Interviewer: What is the target, and where does the binder sit?

Designer: It is a DUF4926 domain-containing protein from Cyanophyceae. A 64-residue minibinder lies across several of its strands and a neighbouring stretch of helix and loop.

Interviewer: The target sequence is: MNSFNLFDTVKTIEAIFLANGDIASSDTIGVIVDIYNDGEAYEVELFGNWVEYNQEGKLIVSHSNSFNAFVETIAVITLYPQQINFVKPARETVGIRAQLLGILDELSKEKLNQVKDFAETLQ

The starting binder is: MKNKKLKFQEIYRLLRKHGFYPSFHHLMQHGPVEDLNGEVDFEEFLEAYKDKSPEGKEAYEAFQ

The two are predicted to dock like this:
Amino acid sequence: MNSFNLFDTVKTIEAIFLANGDIASSDTIGVIVDIYNDGEAYEVELFGNWVEYNQEGKLIVSHSNSFNAFVETIAVITLYPQQINFVKPARETVGIRAQLLGILDELSKEKLNQVKDFAETLQ
Amino acid sequence: MKNKKLKFQEIYRLLRKHGFYPSFHHLMQHGPVEDLNGEVDFEEFLEAYKDKSPEGKEAYEAFQ
């Protein structure tokens, strides 16, 4: 039986029909935001594309390397353990550690080496 | 003054119960949540959140 913790990052293993009539494709990334009946079901916030707020407060398309960007929520829906797979644990989903991992994912090999060198000086 | 410490899940649930739908990724990327296991003063959370999105501003005003 699959078991997930609060705020684990997961992905869907099948298409998910949303309340608004849209379909979230297989491999949609999400996060566990609630746990029902000791893991019989989960509330999952499903993610879409990178977006940011413009000066009028409206969401517009953005990029992962934009300073003000975040990933939009396409649904918060109840899913069963058989509909999702584990991606990464909660401690890697939120907080300064998650922010650093996200930055590192966008860096070139040269920049990664610079970050590594700097981090070694902090030991 | 009302100083209530809440875990993030409790804040998330409370906001949704009152009709506010915070984006998890937005809160983690740009919001005040630094530690999933820690507690945050609810008013301090609202103060930080109000300037991050229109929904944050609405939530702040609703809980005054």
């Amino acid at each position: 039986m699959n078991s997930f913790n609060l705020f684990d990052t997961v992905k869907t293993i099948e298409a998910i029909f949303l309340a608004n009539g849209d379909i979230a494709s297989s491999d949609t990334i999400g996060v566990i935001v609630d746990i029902y009946n000791d893991g019989e079901a989960y509330e999952v916030e499903l993610f879409g594309n990178w977006v940011e707020y413009n000066q009028e407060g409206k969401l517009i398309v953005s990029h992962s390397n934009s300073f003000n960007a975040f990933v939009e929520t396409i649904a918060v829906i109840t899913l069963y353990p058989q509909q999702i797979n584990f991606v990464k644990p909660a401690r890697e989903t939120v907080g300064i550690r998650a922010q650093l991992l996200g930055i590192l994912d966008e860096l070139s090999k040269e920049k990664l080496n610079q970050v590594k060198d700097f981090a070694e000086t902090l030991q | 003054m009302k100083n209530k410490k809440l875990k993030f899940q409790e804040i998330y649930r409370l906001l949704r119960k009152h009709g506010f739908y915070p984006s998890f990724h937005h809160l983690m990327q740009h919001g005040p949540v630094e530690d999933l296991n820690g507690e945050v003063d609810f008013e301090e959370f609202l103060e930080a959140y109000k300037d991050k999105s229109p929904e944050g501003k609405e939530a702040y005003e609703a809980f005054q």

What kind of evidence do we have?

Designer: All structures and binding effects here are computed, and none is measured in a laboratory. Each candidate makes one edit to the parent sequence, the best binder so far, and is compared with it.

Interviewer: Take Arg16 to Trp. In the binder's first helix, Arg16 rests against the target's Val76.

Designer: The edit is predicted to impair binding. Trp reaches the target's Val33 and Glu43 as well as Val76, but the binder's His25 loses the target's Phe47. The added bulk may disturb the fit nearby.

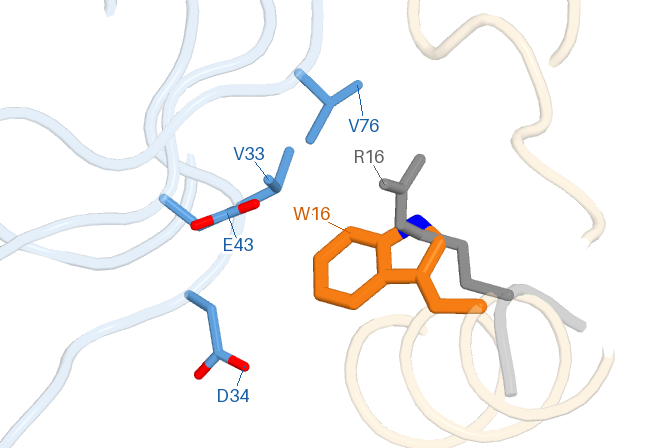
Arg16 to Trp beside Val33, Asp34, Glu43 and Val76, with the old side chain gray, the new one orange and target residues blue. Dashes in these pictures mark polar contacts in a single prediction; some don't hold up in repeat predictions, and the text doesn't count them.

Interviewer: And Tyr12 to Gln? This tyrosine, in the same helix, lies against the target's Val33 and hydrogen-bonds to its Glu45.

Designer: That candidate is expected to be a weaker binder. Gln only grazes the target, and the binder's Gln9 and Arg16 lose contacts too. Tyrosine probably suits the spot by combining a ring for packing with a hydroxyl that reaches the carboxylate.

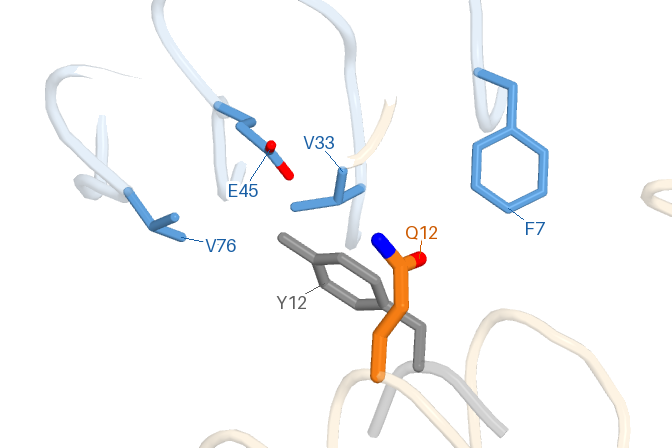
Tyr12 to Gln, with the target's Phe7, Val33, Glu45 and Val76.

Interviewer: His25, in the second helix, nestles among the target's Phe47, Trp50, Phe70 and Val71, and hydrogen-bonds to Val71's backbone. What about His25 to Val?

Designer: It is predicted to impair binding severely. The binder can no longer be placed reliably, perhaps because valine offers neither a flat ring nor a hydrogen-bonding side chain.

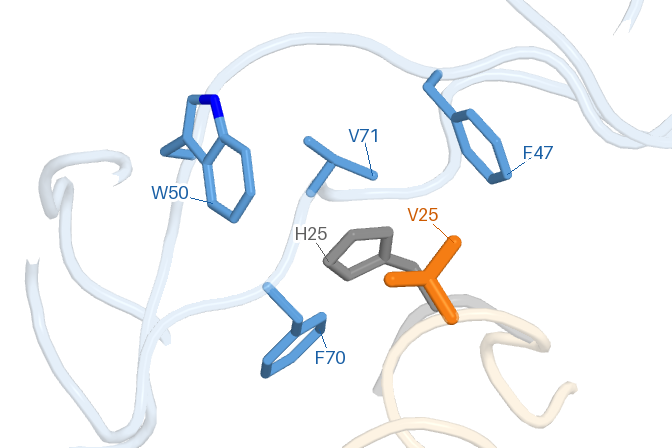
His25 to Val, with the target's Phe47, Trp50, Phe70 and Val71.

Interviewer: And His25 to Gln, in that same aromatic cluster?

Designer: We expect a much weaker binder. Gln keeps the hydrogen bond and touches the target's Phe70 and Val71, but loses Phe47 and Trp50. The bond alone seems insufficient without the ring.

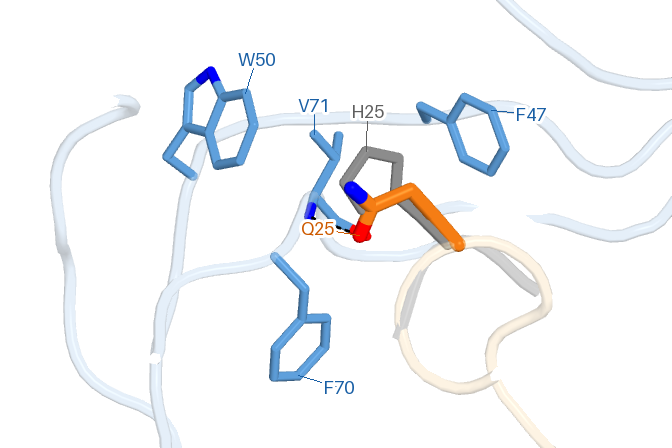
His25 to Gln, with the target's Phe47, Trp50, Phe70 and Val71.

Interviewer: What about Phe8 to Gly? This first-helix ring meets the target's Phe7.

Designer: The edit is predicted to impair binding. Gly makes no lasting contact, and the binder's Gln9 loses its hydrogen bond to the target's Val33 backbone. Losing the aromatic packing is the likely cost, and glycine may also loosen the helix.

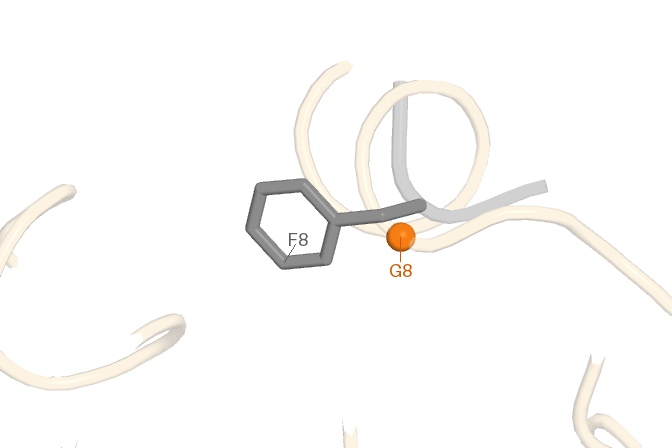
Phe8 to Gly, with the old binder overlaid on the new pose and no target residue near enough to draw.

Interviewer: The binder's Glu34, in a loop, brushes the target's Gly95 and Ile96. How does Glu34 to Asp fare?

Designer: Predicted binding is essentially unchanged, so Glu stays. Asp forms a backbone-to-backbone hydrogen bond with the target's Ile96. The shared negative charge may matter more than length.

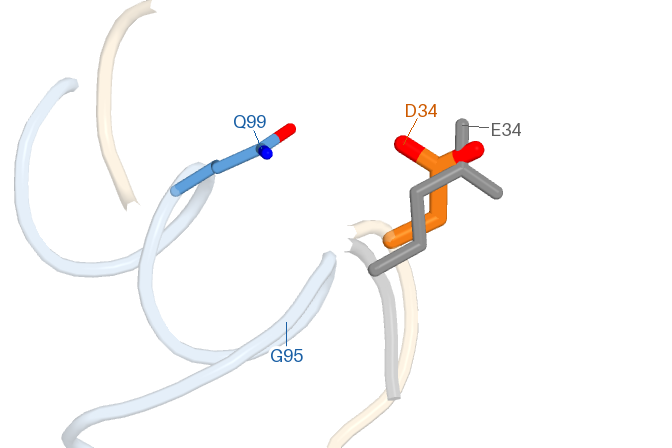
Glu34 to Asp, with the target's Gly95 and Gln99.

Interviewer: And Pro54 to Ala? This fourth-helix proline sits against the target's Tyr53 and Gly57.

Designer: A weaker binder is expected. Ala holds neither contact, and a new salt bridge between the binder's Glu34 and the target's Arg97 does not compensate. Proline's ring probably supplies a snug surface against the tyrosine.

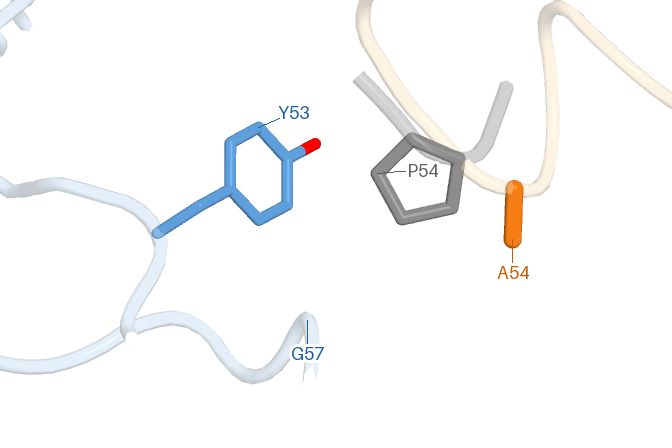
Pro54 to Ala, with the target's Tyr53 and Gly57.

Interviewer: Consider Leu36 to Pro. From its loop, Leu36 contacts the target's Phe7, Ala90 and Val94.

Designer: This is predicted to improve binding, and the candidate becomes the parent sequence. Pro keeps Phe7 and Val94 but drops Ala90, and the binder's Gln9 loses some contacts. The contacts do not explain the gain. Proline may stiffen the loop while remaining nonpolar.

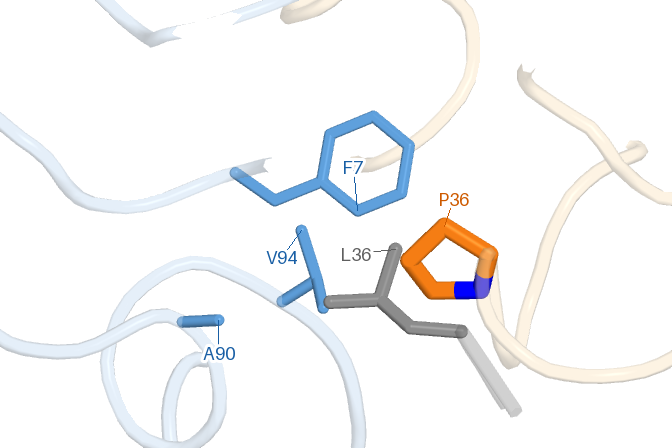
Leu36 to Pro, with the target's Phe7, Ala90 and Val94.

Interviewer: What about Lys52 to Pro? This loop lysine only skims the target's Tyr53.

Designer: Here a far weaker binder is expected. Pro skims Tyr53 too, while the binder's Phe24 loses the target's Val94 and its His30 loses the target's Ala69. Proline may strain this loop, and it also removes a charge.

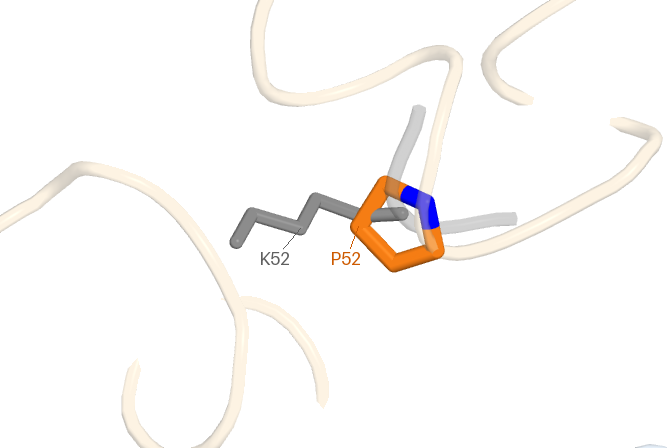
Lys52 to Pro, with no target residue near enough to draw.

Interviewer: And Lys52 to Gln, at that same glancing contact?

Designer: That is predicted to impair binding, though less severely. The faint contact persists, and the binder's Gln9 regains its bond to the target's Val33 backbone, so contacts give no explanation. Both replacements remove a positive charge, which may be useful near this acid-rich target.

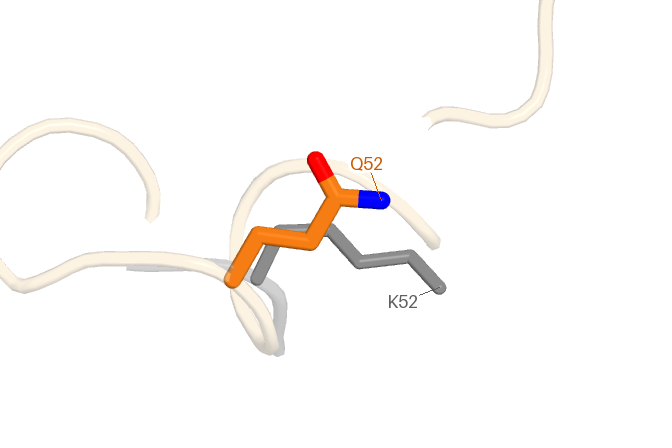
Lys52 to Gln, with no target residue near enough to draw.

Interviewer: Met28, in the second helix, leans on the target's Val94. What does Met28 to Tyr do?

Designer: It is predicted to impair binding sharply. Tyr keeps Val94, adds the target's Gly95 and hydrogen-bonds to its backbone, but the binder's Pro36 loses the target's Phe7. Despite other new contacts, the large ring may crowd this corner.

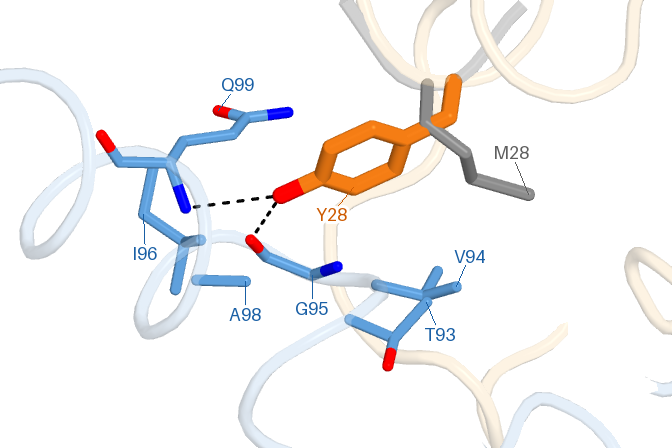
Met28 to Tyr, with the target's Thr93, Val94, Gly95, Ile96, Ala98 and Gln99.

Interviewer: And Glu34 to Lys? In this parent sequence, the glutamate just brushes the target's Gly95.

Designer: The candidate is expected to be a weaker binder. Lys makes only faint contact with the target's Gly95 and Ile96. Reversing the charge near the target's Arg97 could be the cause.

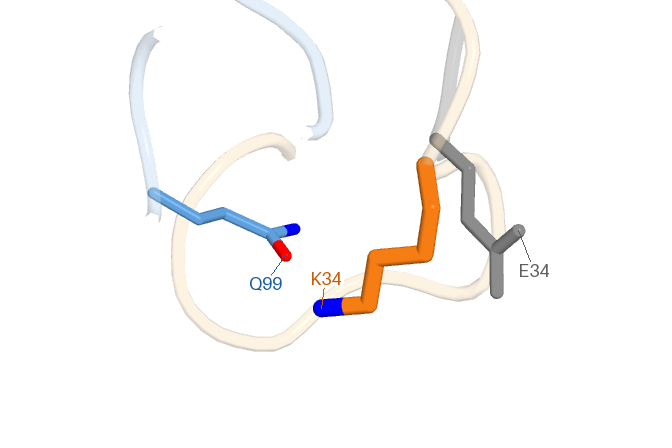
Glu34 to Lys, with the target's Gln99.

Interviewer: Phe24, in the second helix, sits among the target's Phe7, Val31, Thr93 and Val94, with its backbone hydrogen-bonded to Glu45. What about Phe24 to Lys?

Designer: The edit is predicted to impair binding drastically, and no dependable bound arrangement emerges. Burying a charge in that largely nonpolar pocket is probably too costly.

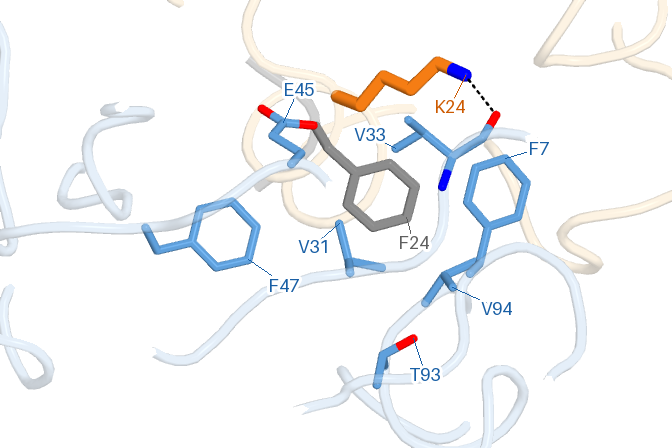
Phe24 to Lys, with the target's Phe7, Val31, Val33, Glu45, Phe47, Thr93 and Val94.

Interviewer: How about Met28 to Gln, where methionine meets the target's Val94?

Designer: We expect a stronger binder, and it becomes the parent sequence, with Pro36 retained. Gln keeps Val94, and its backbone hydrogen-bonds to the target's Gln99. The binder's Phe8 and Gln9 gain contacts, while its His30 loses some. A slim, polar side chain may suit this edge better than methionine or bulky tyrosine.

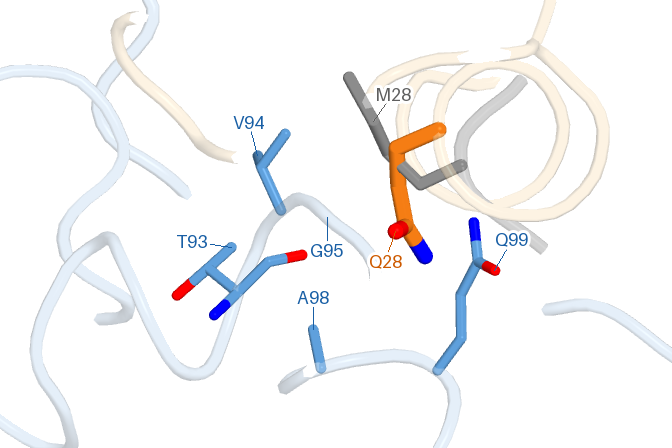
Met28 to Gln, with the target's Thr93, Val94, Gly95, Ala98 and Gln99.

Interviewer: Pro36 now lies against the target's Ala90, Arg91 and Val94. What happens with Pro36 to Gln?

Designer: A much weaker binder is expected. Gln finds no stable partner, and the binder's Gln9 and Gln29 lose hydrogen bonds. Like the leucine comparison, this suggests that a compact, rigid, nonpolar residue fits best.

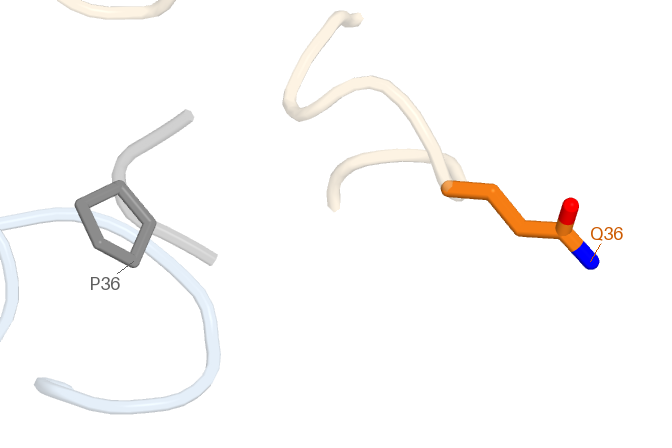
Pro36 to Gln, with the old binder overlaid on the new pose and no target residue near enough to draw.

Interviewer: And Phe8 to Asp? The ring now touches the target's Phe7 and Val94.

Designer: It is predicted to impair binding heavily, leaving the binder's placement uncertain. Like glycine, Asp removes the ring, and it probably pays further for putting a charge against nonpolar groups.

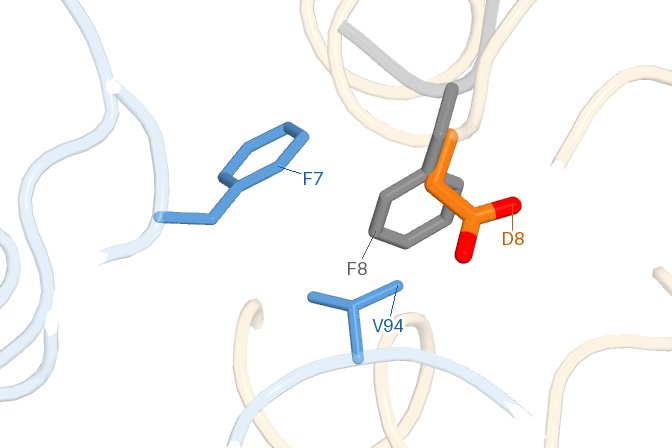
Phe8 to Asp, overlaid on the earlier design's pose, with the target's Phe7 and Val94.

Interviewer: What about Glu34 to Leu? The glutamate now rests against the target's Ile96, and their backbones share a hydrogen bond.

Designer: That candidate is expected to be a far weaker binder. The binder shifts position, and Leu loses the bond and merely grazes the target's Ala98 and Leu101. With the Asp and Lys results, this points to a preference for an acidic residue.

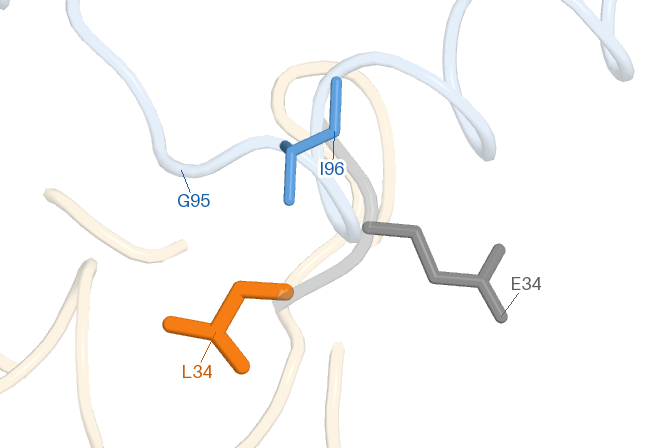
Glu34 to Leu, with the target's Gly95 and Ile96.

Interviewer: Which design comes out best overall?

Designer: The one combining Leu36 to Pro and Met28 to Gln. It is expected to be a much stronger binder than the start, with a confidently modelled interface.

Its sequence is: MKNKKLKFQEIYRLLRKHGFYPSFHHLQQHGPVEDPNGEVDFEEFLEAYKDKSPEGKEAYEAFQ

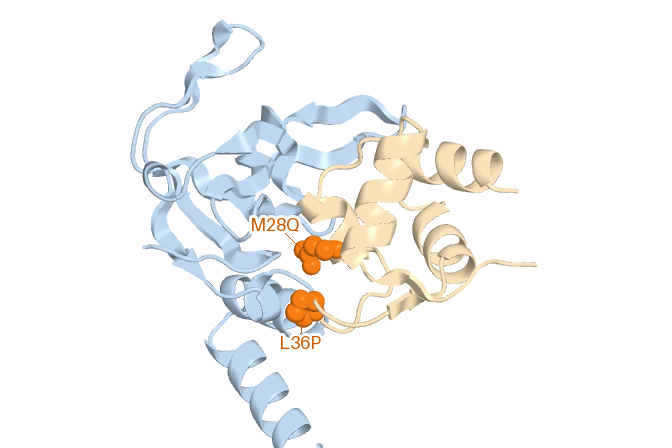
The whole final complex, with the target pale blue, the binder pale orange and the side chains that differ from the start as orange spheres.

Interviewer: So what does this target want from a binder?

Designer: The predictions favor rings at the core: Phe24 in the pocket around the target's Phe7, Val31 and Val94, His25 against its Trp50 and Phe70, Phe8 beside its Phe7, and Tyr12 reaching its Glu45. The binder's Gln9 and Arg13 add polar links to the target's Asp34, though neither is edited here.

Around that core, they favor slim, polar Gln at binder position 28, an acid at 34, proline at 36 and 54, and the existing Arg16 and Lys52. They disfavor removing the core rings, putting charge at 8 or 24, placing bulky aromatics at 16 or 28, and introducing proline at 52. Extra contacts alone do not guarantee stronger predicted binding.